# Side-chain chemistry at the interface of an antibody Fv and a DUF1488 family protein

A surface that mixes exposed backbone, hydrophobic side chains and charged groups poses a problem of compensation: a binder must cover the nonpolar parts while replacing the water it strips from the polar ones. The site studied here, on a DUF1488 family protein from Cupriavidus, presented such a mixture across helices, loops and a strand.

The target sequence, possibly one domain of the protein, was: MTALVEWTREHTCRLFPMSAEYHRSDGNQVQVSWQAEPAGSPGRCRLSAALQFDQSVIDAVYLADAAELARIGARLASVVSRRLAEDDIACLAGTALVIPVGEGLLSH

The starting Fv was: VH: QVQLVQSGAEVKKPGASVKVSCKAFGYTFTDDYIHWVRQAPGQGLEWVGWINPKDGDTKYAQKFQGRVTMTRDTSISTAYMELSRLRSDDTAVYYCARASEYIPGYPLDVWGQGTMVTVSS VL: DIQMTQSPSSVSASVGDRVTIACRASQDIYFLLNWYQQRPGKAPQLLIYAANKLQSGVPSRFSGSGSGTDFTLTINSLQPEDFATYYCQQGLSDSFTFGGGTKLEIK

Folding the sequences together gives this model.
């Protein structure tokens, strides 16, 4: 469980603000939350993203060697960055942006 | 309203040191990193390093490692960059700029007016 | 270090033209690319962040696109005040790097 959070942080921390906090949550999620000052909104708000992992991805992370962890980690970064670029996460206060992370992550 | 104001132009001889100041106005100084970027006459922008005003942590570009020191004084909302053992190719305009810690990619959203440092014999 | 390559190094254009400036990263930087405008004798100013988001106060004739390694700044209907030098900068590494700049000159 801690290993999934640490691996997720290692491969995504540059895609979120420096102060982002990572938490494992129920339902195979890693939640990432931070304070933001969105350009179109006055004041700061609490934003979050929920990385929703398929069980097969979690199993692979648990069983992978270092080379495989690095490979699927780079793919995780690509998946997350695409969703952050496509969605305006600014001021989604009260709801997390859900980012599905499916078994396609594992493919070569 | 949000503003960075830098110290005035400096003329130095090779081997000397220079210390440039950057005073912040209109925001909480400790909330965001301060970057230093230089520009030689007619040339592009070159990153020098950053300081986190909250704890004083720093990072420098490798070519400046050992010659640059970045500090701050939070009581007067001021960042400093000191460059030692100056040589003629250090002649440049030196900018301070604020990097947003709340936006991925840390854009430099506020820039000081620049400080010309001329190194000549 | 992440190398940033801009092209062209300079371009001549007329008021009303559409201009496109390219920026290429030596590795995948996702969407973490910023664009700056520097008018002669002035400090740079943030123009676009996160590849395609306009900084407050920037006219809508500016747009950014791209992800990964290839990025583009587009200026639609060039105005006299747009003659400046433009720089891209990667924000993936906490050791920032800038492109070499593109000087936009009046024809």
């Amino acid at each position: 469980m801690t290993a999934l959070v640490e691996w997720t942080r290692e491969h995504t921390c540059r895609l979120f603000p420096m102060s982002a906090e990572y938490h494992r949550s129920d339902g195979n999620q890693v939640q990432v939350s931070w304070q933001a000052e969105p350009a179109g909104s006055p004041g700061r708000c609490r934003l979050s993203a929920a990385l929703q992992f398929d069980q097969s991805v979690i199993d692979a992370v648990y069983l992978a060697d270092a080379a495989e962890l690095a490979r699927i980690g780079a793919r995780l970064a690509s998946v997350v960055s695409r969703r952050l670029a496509e969605d305006d996460i600014a001021c989604l206060a009260g709801t997390a942006l859900v980012i599905p992370v499916g078994e396609g992550l594992l493919s070569h | 309203q949000v503003q960075l104001v830098q110290s005035g132009a400096e003329v130095k001889k090779p081997g000397a040191s220079v210390k440039v100041s950057c005073k912040a106005f209109g925001y909480t100084f400790t909330d965001d990193y301060i970057h230093w970027v230089r520009q030689a006459p007619g040339q592009g922008l070159e990153w020098v390093g950053w300081i986190n005003p909250k704890d004083g942590d720093t990072k420098y570009a490798q070519k400046f490692q050992g010659r640059v020191t970045m500090t701050r004084d939070t009581s007067i909302s001021t960042a400093y960059m000191e460059l030692s053992r100056l040589r003629s190719d250090d002649t440049a305009v030196y900018y301070c700029a604020r990097a947003s810690e709340y936006i991925p990619g840390y854009p430099l959203d506020v820039w000081g007016q620049g400080t010309m440092v001329t190194v000549s014999s | 270090d992440i190398q940033m390559t801009q092209s062209p190094s300079s371009v001549s254009a007329s008021v009303g033209d559409r201009v496109t400036i390219a920026c290429r990263a030596s590795q995948d930087i996702y969407f973490l690319l910023n664009w700056y405008q520097q008018r002669p004798g002035k400090a740079p100013q943030l123009l676009i962040y996160a590849a395609n988001k306009l900084q407050s106060g920037v006219p809508s004739r500016f747009s950014g696109s791209g992800s990964g390694t290839d990025f583009t700044l587009t200026i639609n209907s060039l105005q006299p005040e747009d003659f400046a030098t433009y720089y891209c900068q990667q924000g993936l590494s906490d050791s920032f790097t800038f492109g070499g700049g593109t000087k936009l000159e009046i024809k």

All structures and changes in binding described here came from computation, not experiment. Each design was made from and compared with the parent, the best design up to that point. Residues are numbered sequentially along each chain; those marked heavy or light belong to the antibody, and all others to the target.

## Heavy p.Glu101Ser / light p.Leu32Val

The design carrying heavy p.Glu101Ser / light p.Leu32Val ranked higher than the starting Fv and became the parent. In CDR-H3, heavy Glu101 had only grazed the target loop from Pro17 to Ser19, whereas serine packed against Met18 and formed a backbone-to-backbone hydrogen bond with it. Light residue 32, in CDR-L1, remained marginal.

Elsewhere, target Arg14 gained a hydrogen bond to the light Gly91 backbone and a salt bridge to light Asp94, while heavy Asp31 lost its salt bridge to Arg44. The smaller serine may have let the backbones approach, although neither substitution was tested alone.

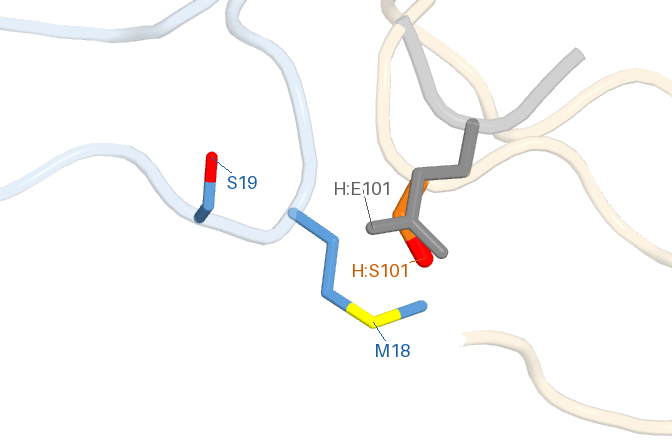
Heavy p.Glu101Ser is shown with the old side chain in gray, the new one in orange, and target Met18 and Ser19 in blue. Each close-up shows one of several predicted models, with close polar atoms joined by dashes; the text counts only contacts that most of the models share.

## Heavy p.Pro104Gly / light p.Asp28Ser

Heavy p.Pro104Gly / light p.Asp28Ser scored level with the parent and was not kept. Heavy Pro104 had rested against Leu15, Phe16 and Pro17; glycine instead made a backbone hydrogen bond with Leu15. Light residue 28 lost its faint contact with Ser78. The pose shifted, restoring the salt bridge to Arg44 but separating heavy Ser101 from Met18, so gains and losses plausibly cancelled.

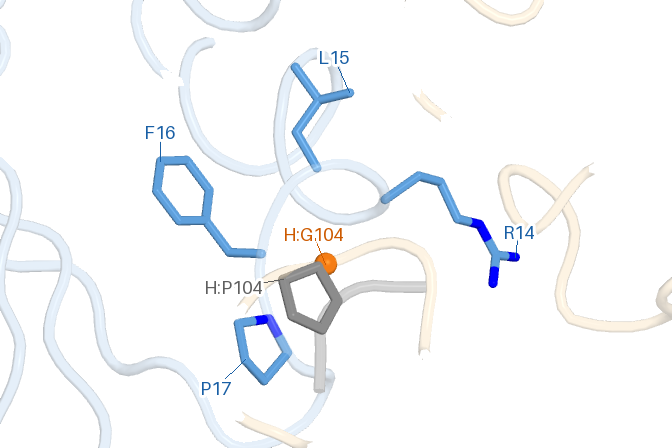
Heavy p.Pro104Gly is shown with target Arg14, Leu15, Phe16 and Pro17.

## Light p.Phe31Trp

Light p.Phe31Trp left the ranking essentially unchanged, and the parent stood. Both aromatic rings at this CDR-L1 position lay against Leu15, Ser81 and Leu84. Tryptophan added a hydrogen bond to the Ser81 backbone, which perhaps only repaid the cost of desolvating the indole.

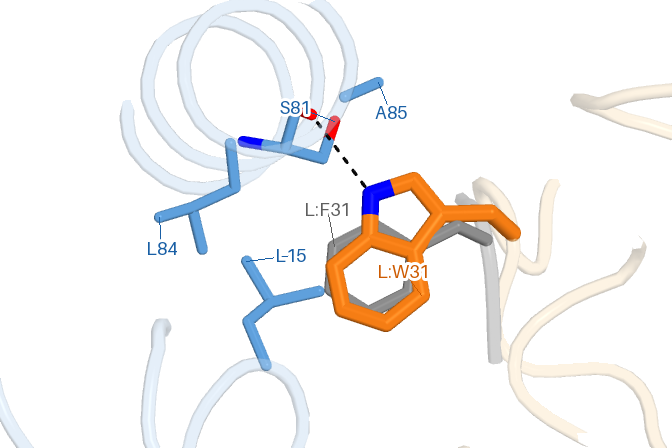
Light p.Phe31Trp is shown with target Leu15, Ser81, Leu84 and Ala85.

## Light p.Tyr30Met / p.Lys53His

With light p.Tyr30Met / p.Lys53His, the design scored far below the parent and was discarded. Light Tyr30 had covered Leu15, Ala77, Ser78 and Ser81, and light Lys53 in CDR-L2 had formed a salt bridge with Asp88. No reliable pose emerged for the variant. Methionine lacks a flat ring and histidine is mostly uncharged, so either substitution could have removed an anchor.

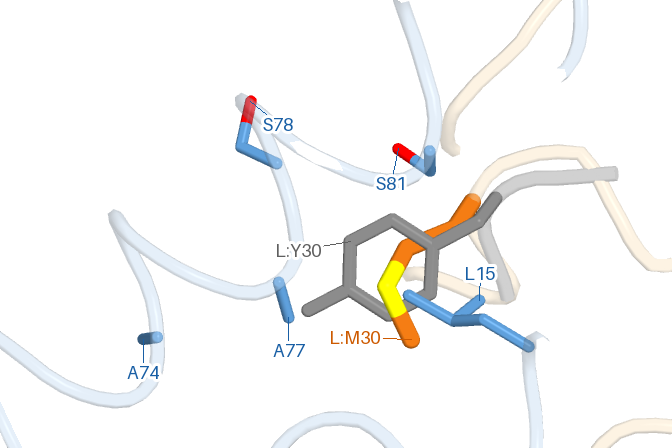
Light p.Tyr30Met is shown with target Leu15, Ala77, Ser78 and Ser81.

## Heavy p.Tyr33His / light p.Phe31Asn

Heavy p.Tyr33His / light p.Phe31Asn came out ahead in the prediction and was carried forward. Heavy His33, in CDR-H1, met Met18 as tyrosine had. Light Asn31 retained Ser81 but gave up Leu15 and Leu84. Light Asn52 and light Lys53 now hydrogen-bonded to the backbones of Ala85 and Leu84, respectively, and the heavy Ser101 backbone bonded to Ser19, although heavy Tyr102 lost its bond to Arg44.

Removing the phenyl ring may have allowed CDR-L2 to reach the end of the target helix, where backbone carbonyls tend to be available. The contribution of histidine could not be separated from this effect.

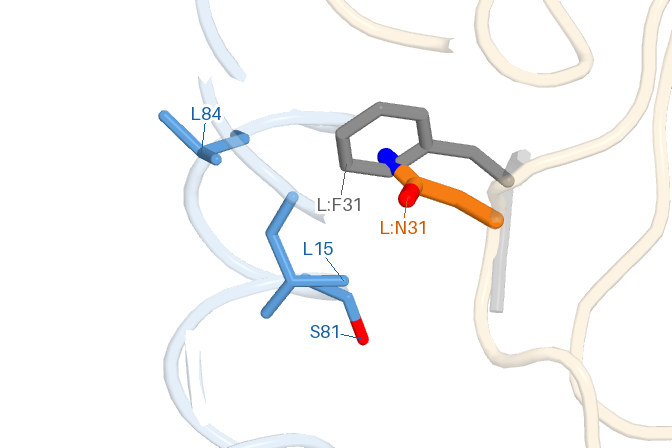
Light p.Phe31Asn is shown with target Leu15, Ser81 and Leu84.

## Heavy p.His33Leu / light p.Val32Glu

The combination heavy p.His33Leu / light p.Val32Glu ranked far lower and was dropped. In the parent, heavy His33 touched Met18 and light Val32 lay against Arg14; the variant could not be placed with confidence. Glutamate might seem a natural partner for arginine, but a carboxylate buried without suitable geometry is costly. The loss of the histidine ring was an equally possible cause.

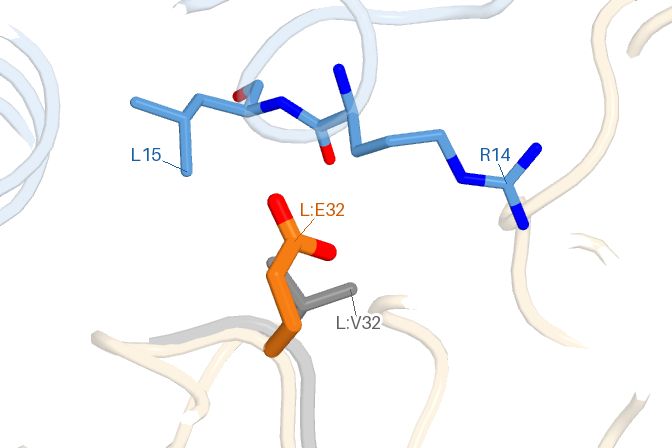
Light p.Val32Glu, laid onto the parent's pose, is shown with target Arg14 and Leu15.

## Heavy p.Ile103Met

Heavy p.Ile103Met ranked alongside the parent and was not adopted. Isoleucine and methionine both merely brushed Pro17, suggesting that this CDR-H3 side chain contributed little to the interface.

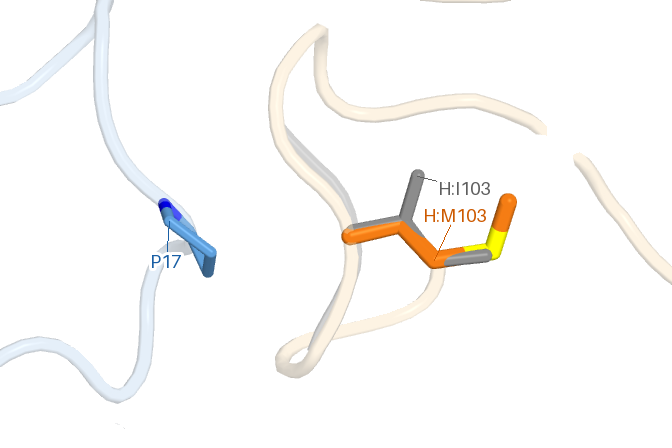
Heavy p.Ile103Met is shown with target Pro17.

## Light p.Asn31Val / p.Phe96Trp

Light p.Asn31Val / p.Phe96Trp scored about the same as the parent, which was retained. Valine preserved the contact with Ser81, and light residue 96 in CDR-L3 stayed at the fringe of Arg14. The amide of light Asn31 therefore appeared dispensable.

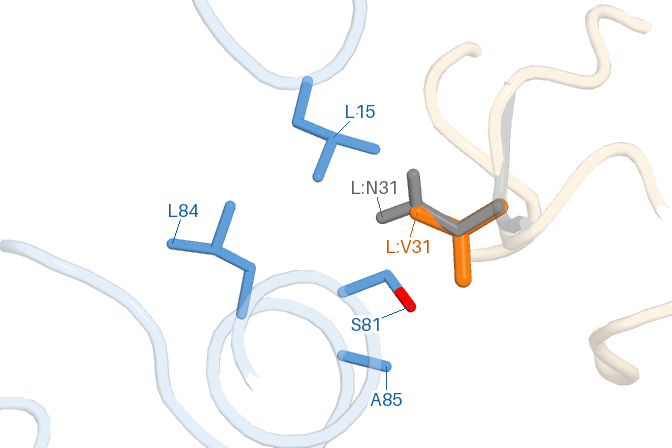
Light p.Asn31Val is shown with target Leu15, Ser81, Leu84 and Ala85.

## Heavy p.Ser101Trp

The substitution heavy p.Ser101Trp came out behind and was rejected. Tryptophan kept the backbone pairing with Met18 and Ser19 and added packing against Ser19 and Gln35, but a further hydrogen bond to Ser19 disappeared. Heavy Tyr102 lost Gln35, while light Asn31 and light Asn52 lost their helix contacts. The indole seemed to win its place at the expense of other interactions.

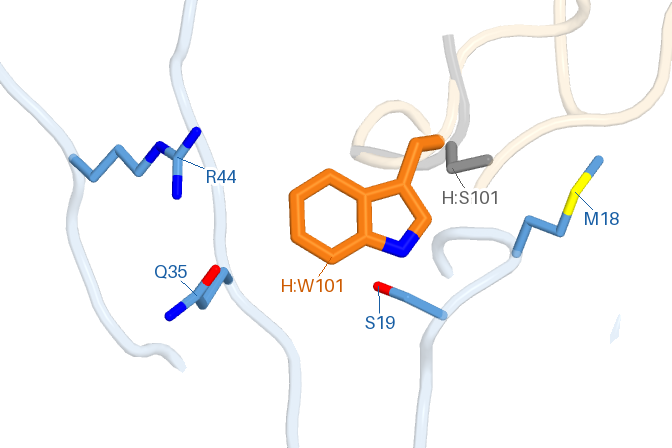
Heavy p.Ser101Trp is shown with target Met18, Ser19, Gln35 and Arg44.

## Heavy p.His33Tyr / p.Gly105Arg

Heavy p.His33Tyr / p.Gly105Arg scored far below the parent and was set aside. Heavy His33 had contacted Met18 and heavy Gly105 had skirted Arg14, but the variant yielded no dependable pose. Because tyrosine had been accommodated in earlier parents, arginine was the likelier cause. It would put bulk and positive charge near Arg14 while restricting the loop's backbone.

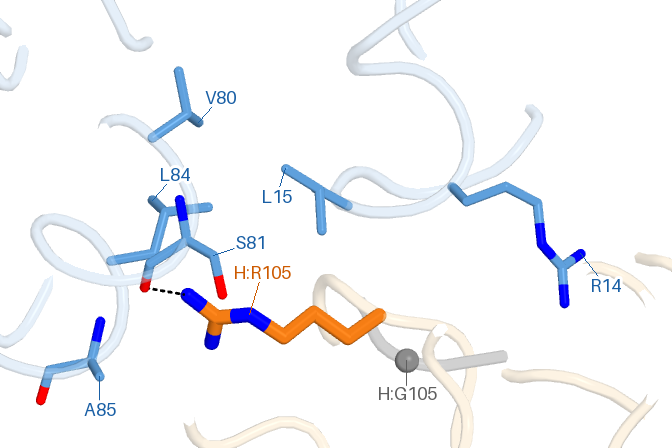
Heavy p.Gly105Arg is shown with target Arg14, Leu15, Ser81 and Leu84.

## Heavy p.Ser101Thr / p.Tyr106Asp

The design with heavy p.Ser101Thr / p.Tyr106Asp was on a par with the parent and did not replace it. Threonine preserved serine's backbone bonds and added contacts with Ser19. Heavy Tyr106 had leaned on Arg14 and Met18; aspartate stayed against Met18, bonded to its backbone and formed a salt bridge with Arg14. Light Asp94 lost its own bridge to that arginine, so one ion pair apparently just replaced another.

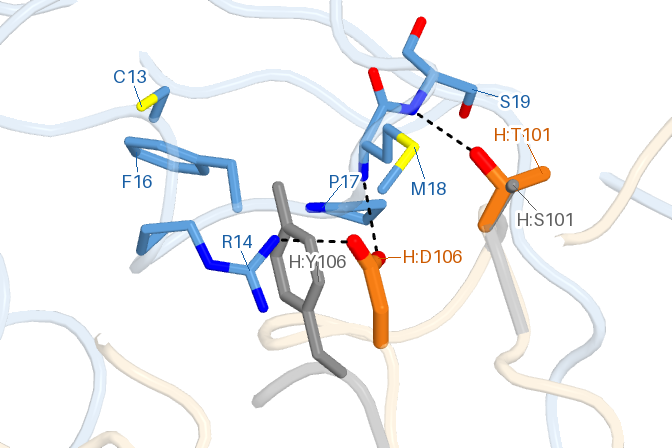
Heavy p.Ser101Thr / p.Tyr106Asp is shown with target Arg14, Met18 and Ser19.

## Heavy p.Ser101Thr / p.Tyr106Trp

Heavy p.Ser101Thr / p.Tyr106Trp made no appreciable difference to the ranking, leaving the parent in place. Threonine behaved as before. Heavy Trp106 extended tyrosine's footprint to Cys13 and Pro17 and hydrogen-bonded to the Phe16 backbone. The contacts did not explain why this broader coverage brought no predicted benefit.

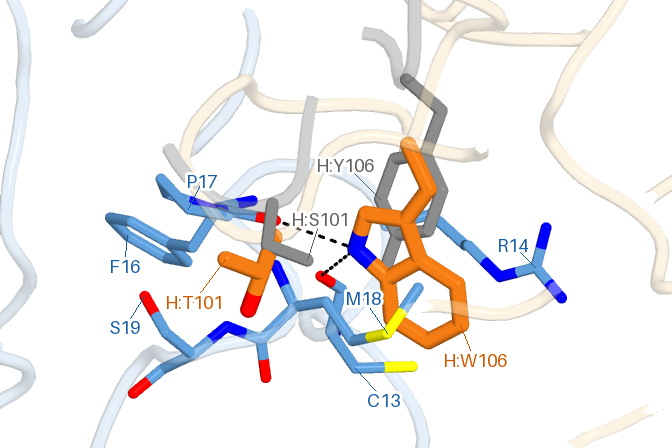
Heavy p.Ser101Thr / p.Tyr106Trp is shown with target Cys13, Arg14 and Phe16 through Ser19.

## Heavy p.Tyr102Leu / light p.Ser93Arg

Heavy p.Tyr102Leu / light p.Ser93Arg fell far behind in the prediction and was not kept. Heavy residue 102 exchanged contact with Gln35, on the target strand, for contact with Glu37. Light residue 93 in CDR-L3 touched Arg14 only faintly before and after. Lost aromatic packing or an awkward fit of one arginine near another could have contributed, but the modest contact changes did not account for so large a drop.

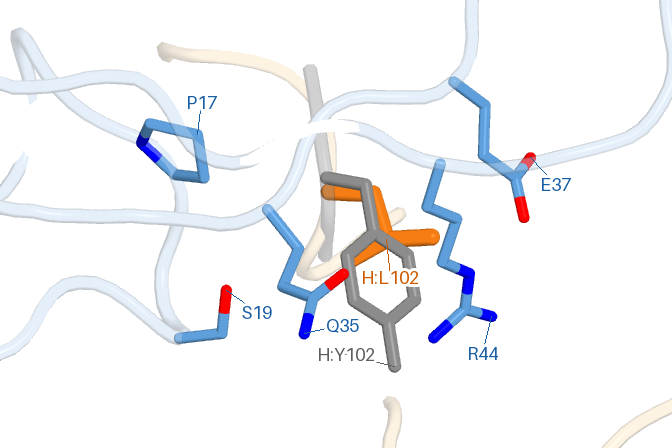
Heavy p.Tyr102Leu is shown with target Ser19, Gln35, Glu37 and Arg44.

## Light p.Gly91Glu

Light p.Gly91Glu ranked lower, so glycine was retained. The backbone at this CDR-L3 position hydrogen-bonded to Arg14 in both designs, and glutamate formed no salt bridge. An unpaired charge, or strain in a loop suited to glycine, may explain the penalty.

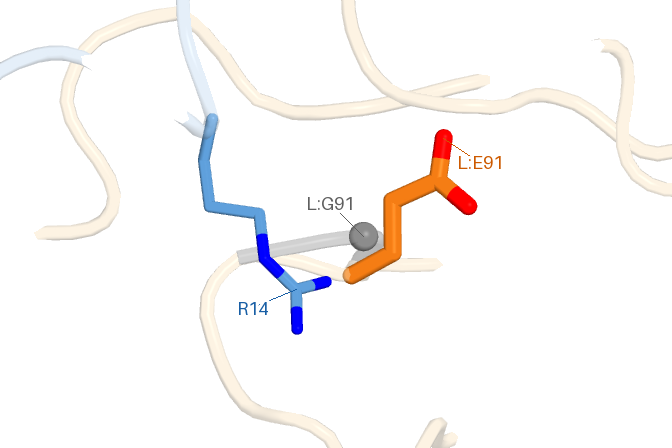
Light p.Gly91Glu is shown with target Arg14.

## Heavy p.Tyr102Pro / light p.Ser93Phe

With heavy p.Tyr102Pro / light p.Ser93Phe, the design ranked far below the parent and was discarded. Heavy Tyr102 had lain against Gln35 and light Ser93 at the edge of Arg14; the new pose was too uncertain to interpret. Proline could have distorted CDR-H3, and phenylalanine could have crowded CDR-L3.

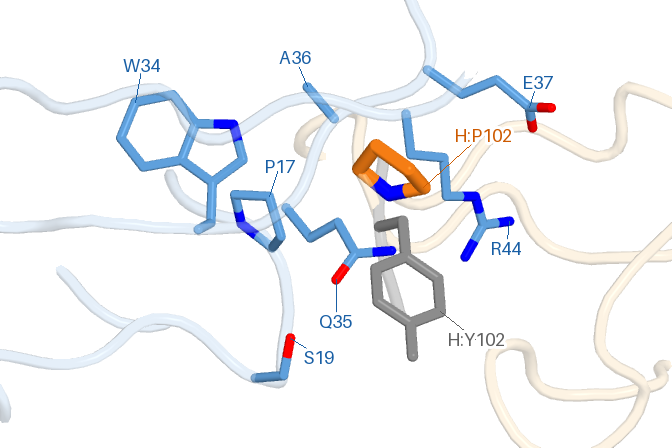
Heavy p.Tyr102Pro is shown with target Ser19, Gln35, Glu37 and Arg44.

## Heavy p.Tyr102Leu / p.Pro104Trp

Heavy p.Tyr102Leu / p.Pro104Trp scored below the parent and was not carried forward. Leucine reached Glu37 and Arg44 as well as Gln35. Tryptophan added Leu15, Trp34, Leu84 and Ile89 to proline's contacts with Phe16 and Pro17. However, the light chain lost interactions with Ser81, Leu84 and Ala85, suggesting that the indole competed with it for the helix.

The penalty was milder than when the same leucine accompanied light p.Ser93Arg. Either that arginine had done additional harm, or tryptophan partly compensated here.

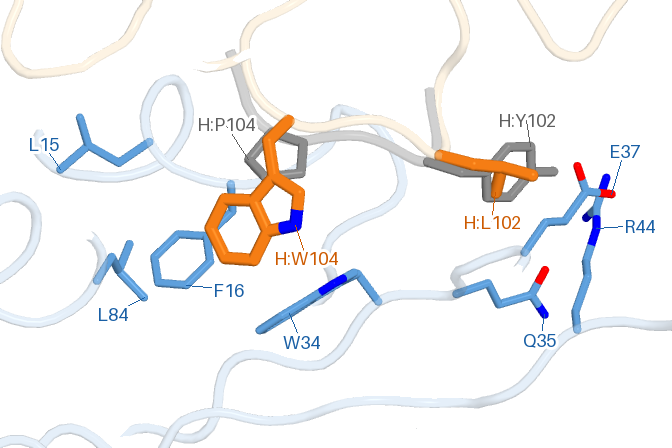
Heavy p.Tyr102Leu / p.Pro104Trp is shown with target Leu15, Phe16, Trp34, Gln35 and Leu84.

## Heavy p.Ser101Asn / light p.Ser93Trp

The pair heavy p.Ser101Asn / light p.Ser93Trp came out far behind, and the parent remained. Asparagine touched Met18 and kept a hydrogen bond to Ser19, but the backbone-to-backbone pairing with both was lost. Light Trp93, like serine, scarcely reached Arg14. The lost pairing may have mattered, although every design with a large residue at light position 93 had also ranked much lower.

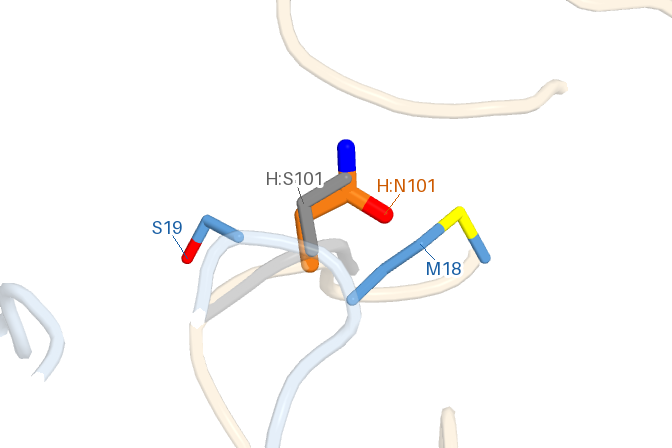
Heavy p.Ser101Asn is shown with target Met18 and Ser19.

## Heavy p.Pro104Leu

Heavy p.Pro104Leu scored above the parent and replaced it. Proline had contacted Phe16 and Pro17, whereas leucine contacted only Pro17. Heavy Tyr106 gained a hydrogen bond to the Phe16 backbone and light Tyr30 gained packing against Ser81, while Arg14 lost its packing with light Leu92 and its salt bridge with light Asp94.

The gain belonged to this substitution alone, but the contacts did not fully explain it. Leucine may have relaxed the backbone while preserving a moderate hydrophobic surface, which glycine lacked and tryptophan exceeded.

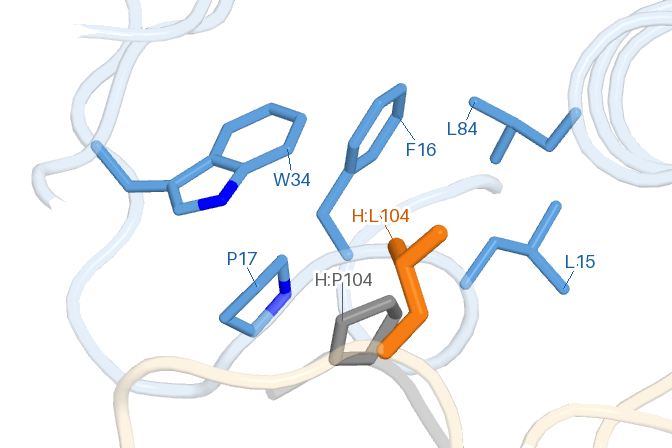
Heavy p.Pro104Leu is shown with target Leu15, Phe16, Pro17, Trp34 and Leu84.

## Heavy p.Tyr33His / p.Glu101Ser / p.Pro104Leu with light p.Phe31Asn / p.Leu32Val

The best design combined these substitutions. It ranked far higher than the starting Fv, and its interface was predicted with confidence.

Its sequence was: VH: QVQLVQSGAEVKKPGASVKVSCKAFGYTFTDDHIHWVRQAPGQGLEWVGWINPKDGDTKYAQKFQGRVTMTRDTSISTAYMELSRLRSDDTAVYYCARASSYILGYPLDVWGQGTMVTVSS VL: DIQMTQSPSSVSASVGDRVTIACRASQDIYNVLNWYQQRPGKAPQLLIYAANKLQSGVPSRFSGSGSGTDFTLTINSLQPEDFATYYCQQGLSDSFTFGGGTKLEIK

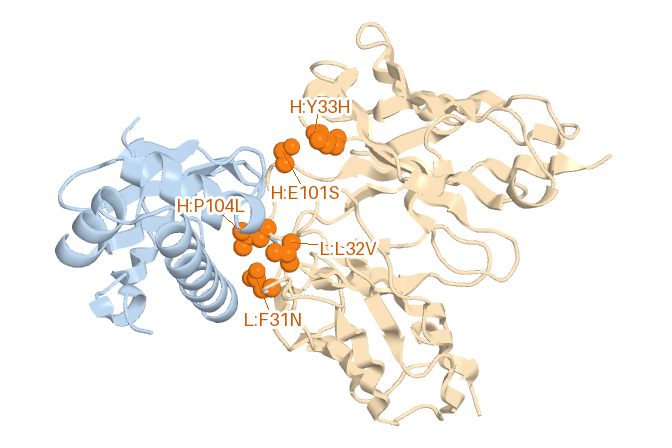
The whole final complex is shown with the target in pale blue, the binder in pale orange and the side chains that differ from the start as orange spheres.

Along the target segment from Arg14 to Ser19, the predictions favored backbone hydrogen bonding supported by nearby packing. Serine or threonine suited heavy position 101, whose backbone paired with Met18 and Ser19, and leucine was preferred at heavy position 104 against Pro17. Histidine or tyrosine at heavy position 33 covered Met18. Heavy Tyr106 spanned Arg14 and Met18, although aspartate and tryptophan were tolerated alongside heavy Thr101. Heavy Tyr102 lay against Ser19 and Gln35, and every design replacing it ranked lower, always with a second substitution present.

On the light chain, the favored arrangement held Arg14 through the backbone of light residues 91 to 93. It engaged the target helix and adjoining loop through aromatic light Tyr30, hydrogen-bonding light Asn52 and positively charged light Lys53, with a compact residue sufficient at light position 31.

The predictions disfavored tryptophan at heavy position 101 and glutamate at light position 91. Paired substitutions also argued, less directly, against bulk at light position 93, glutamate at light position 32 and arginine at heavy position 105. Overall, they favored side chains that let both antibody chains reach the target backbone over those that simply added surface or charge.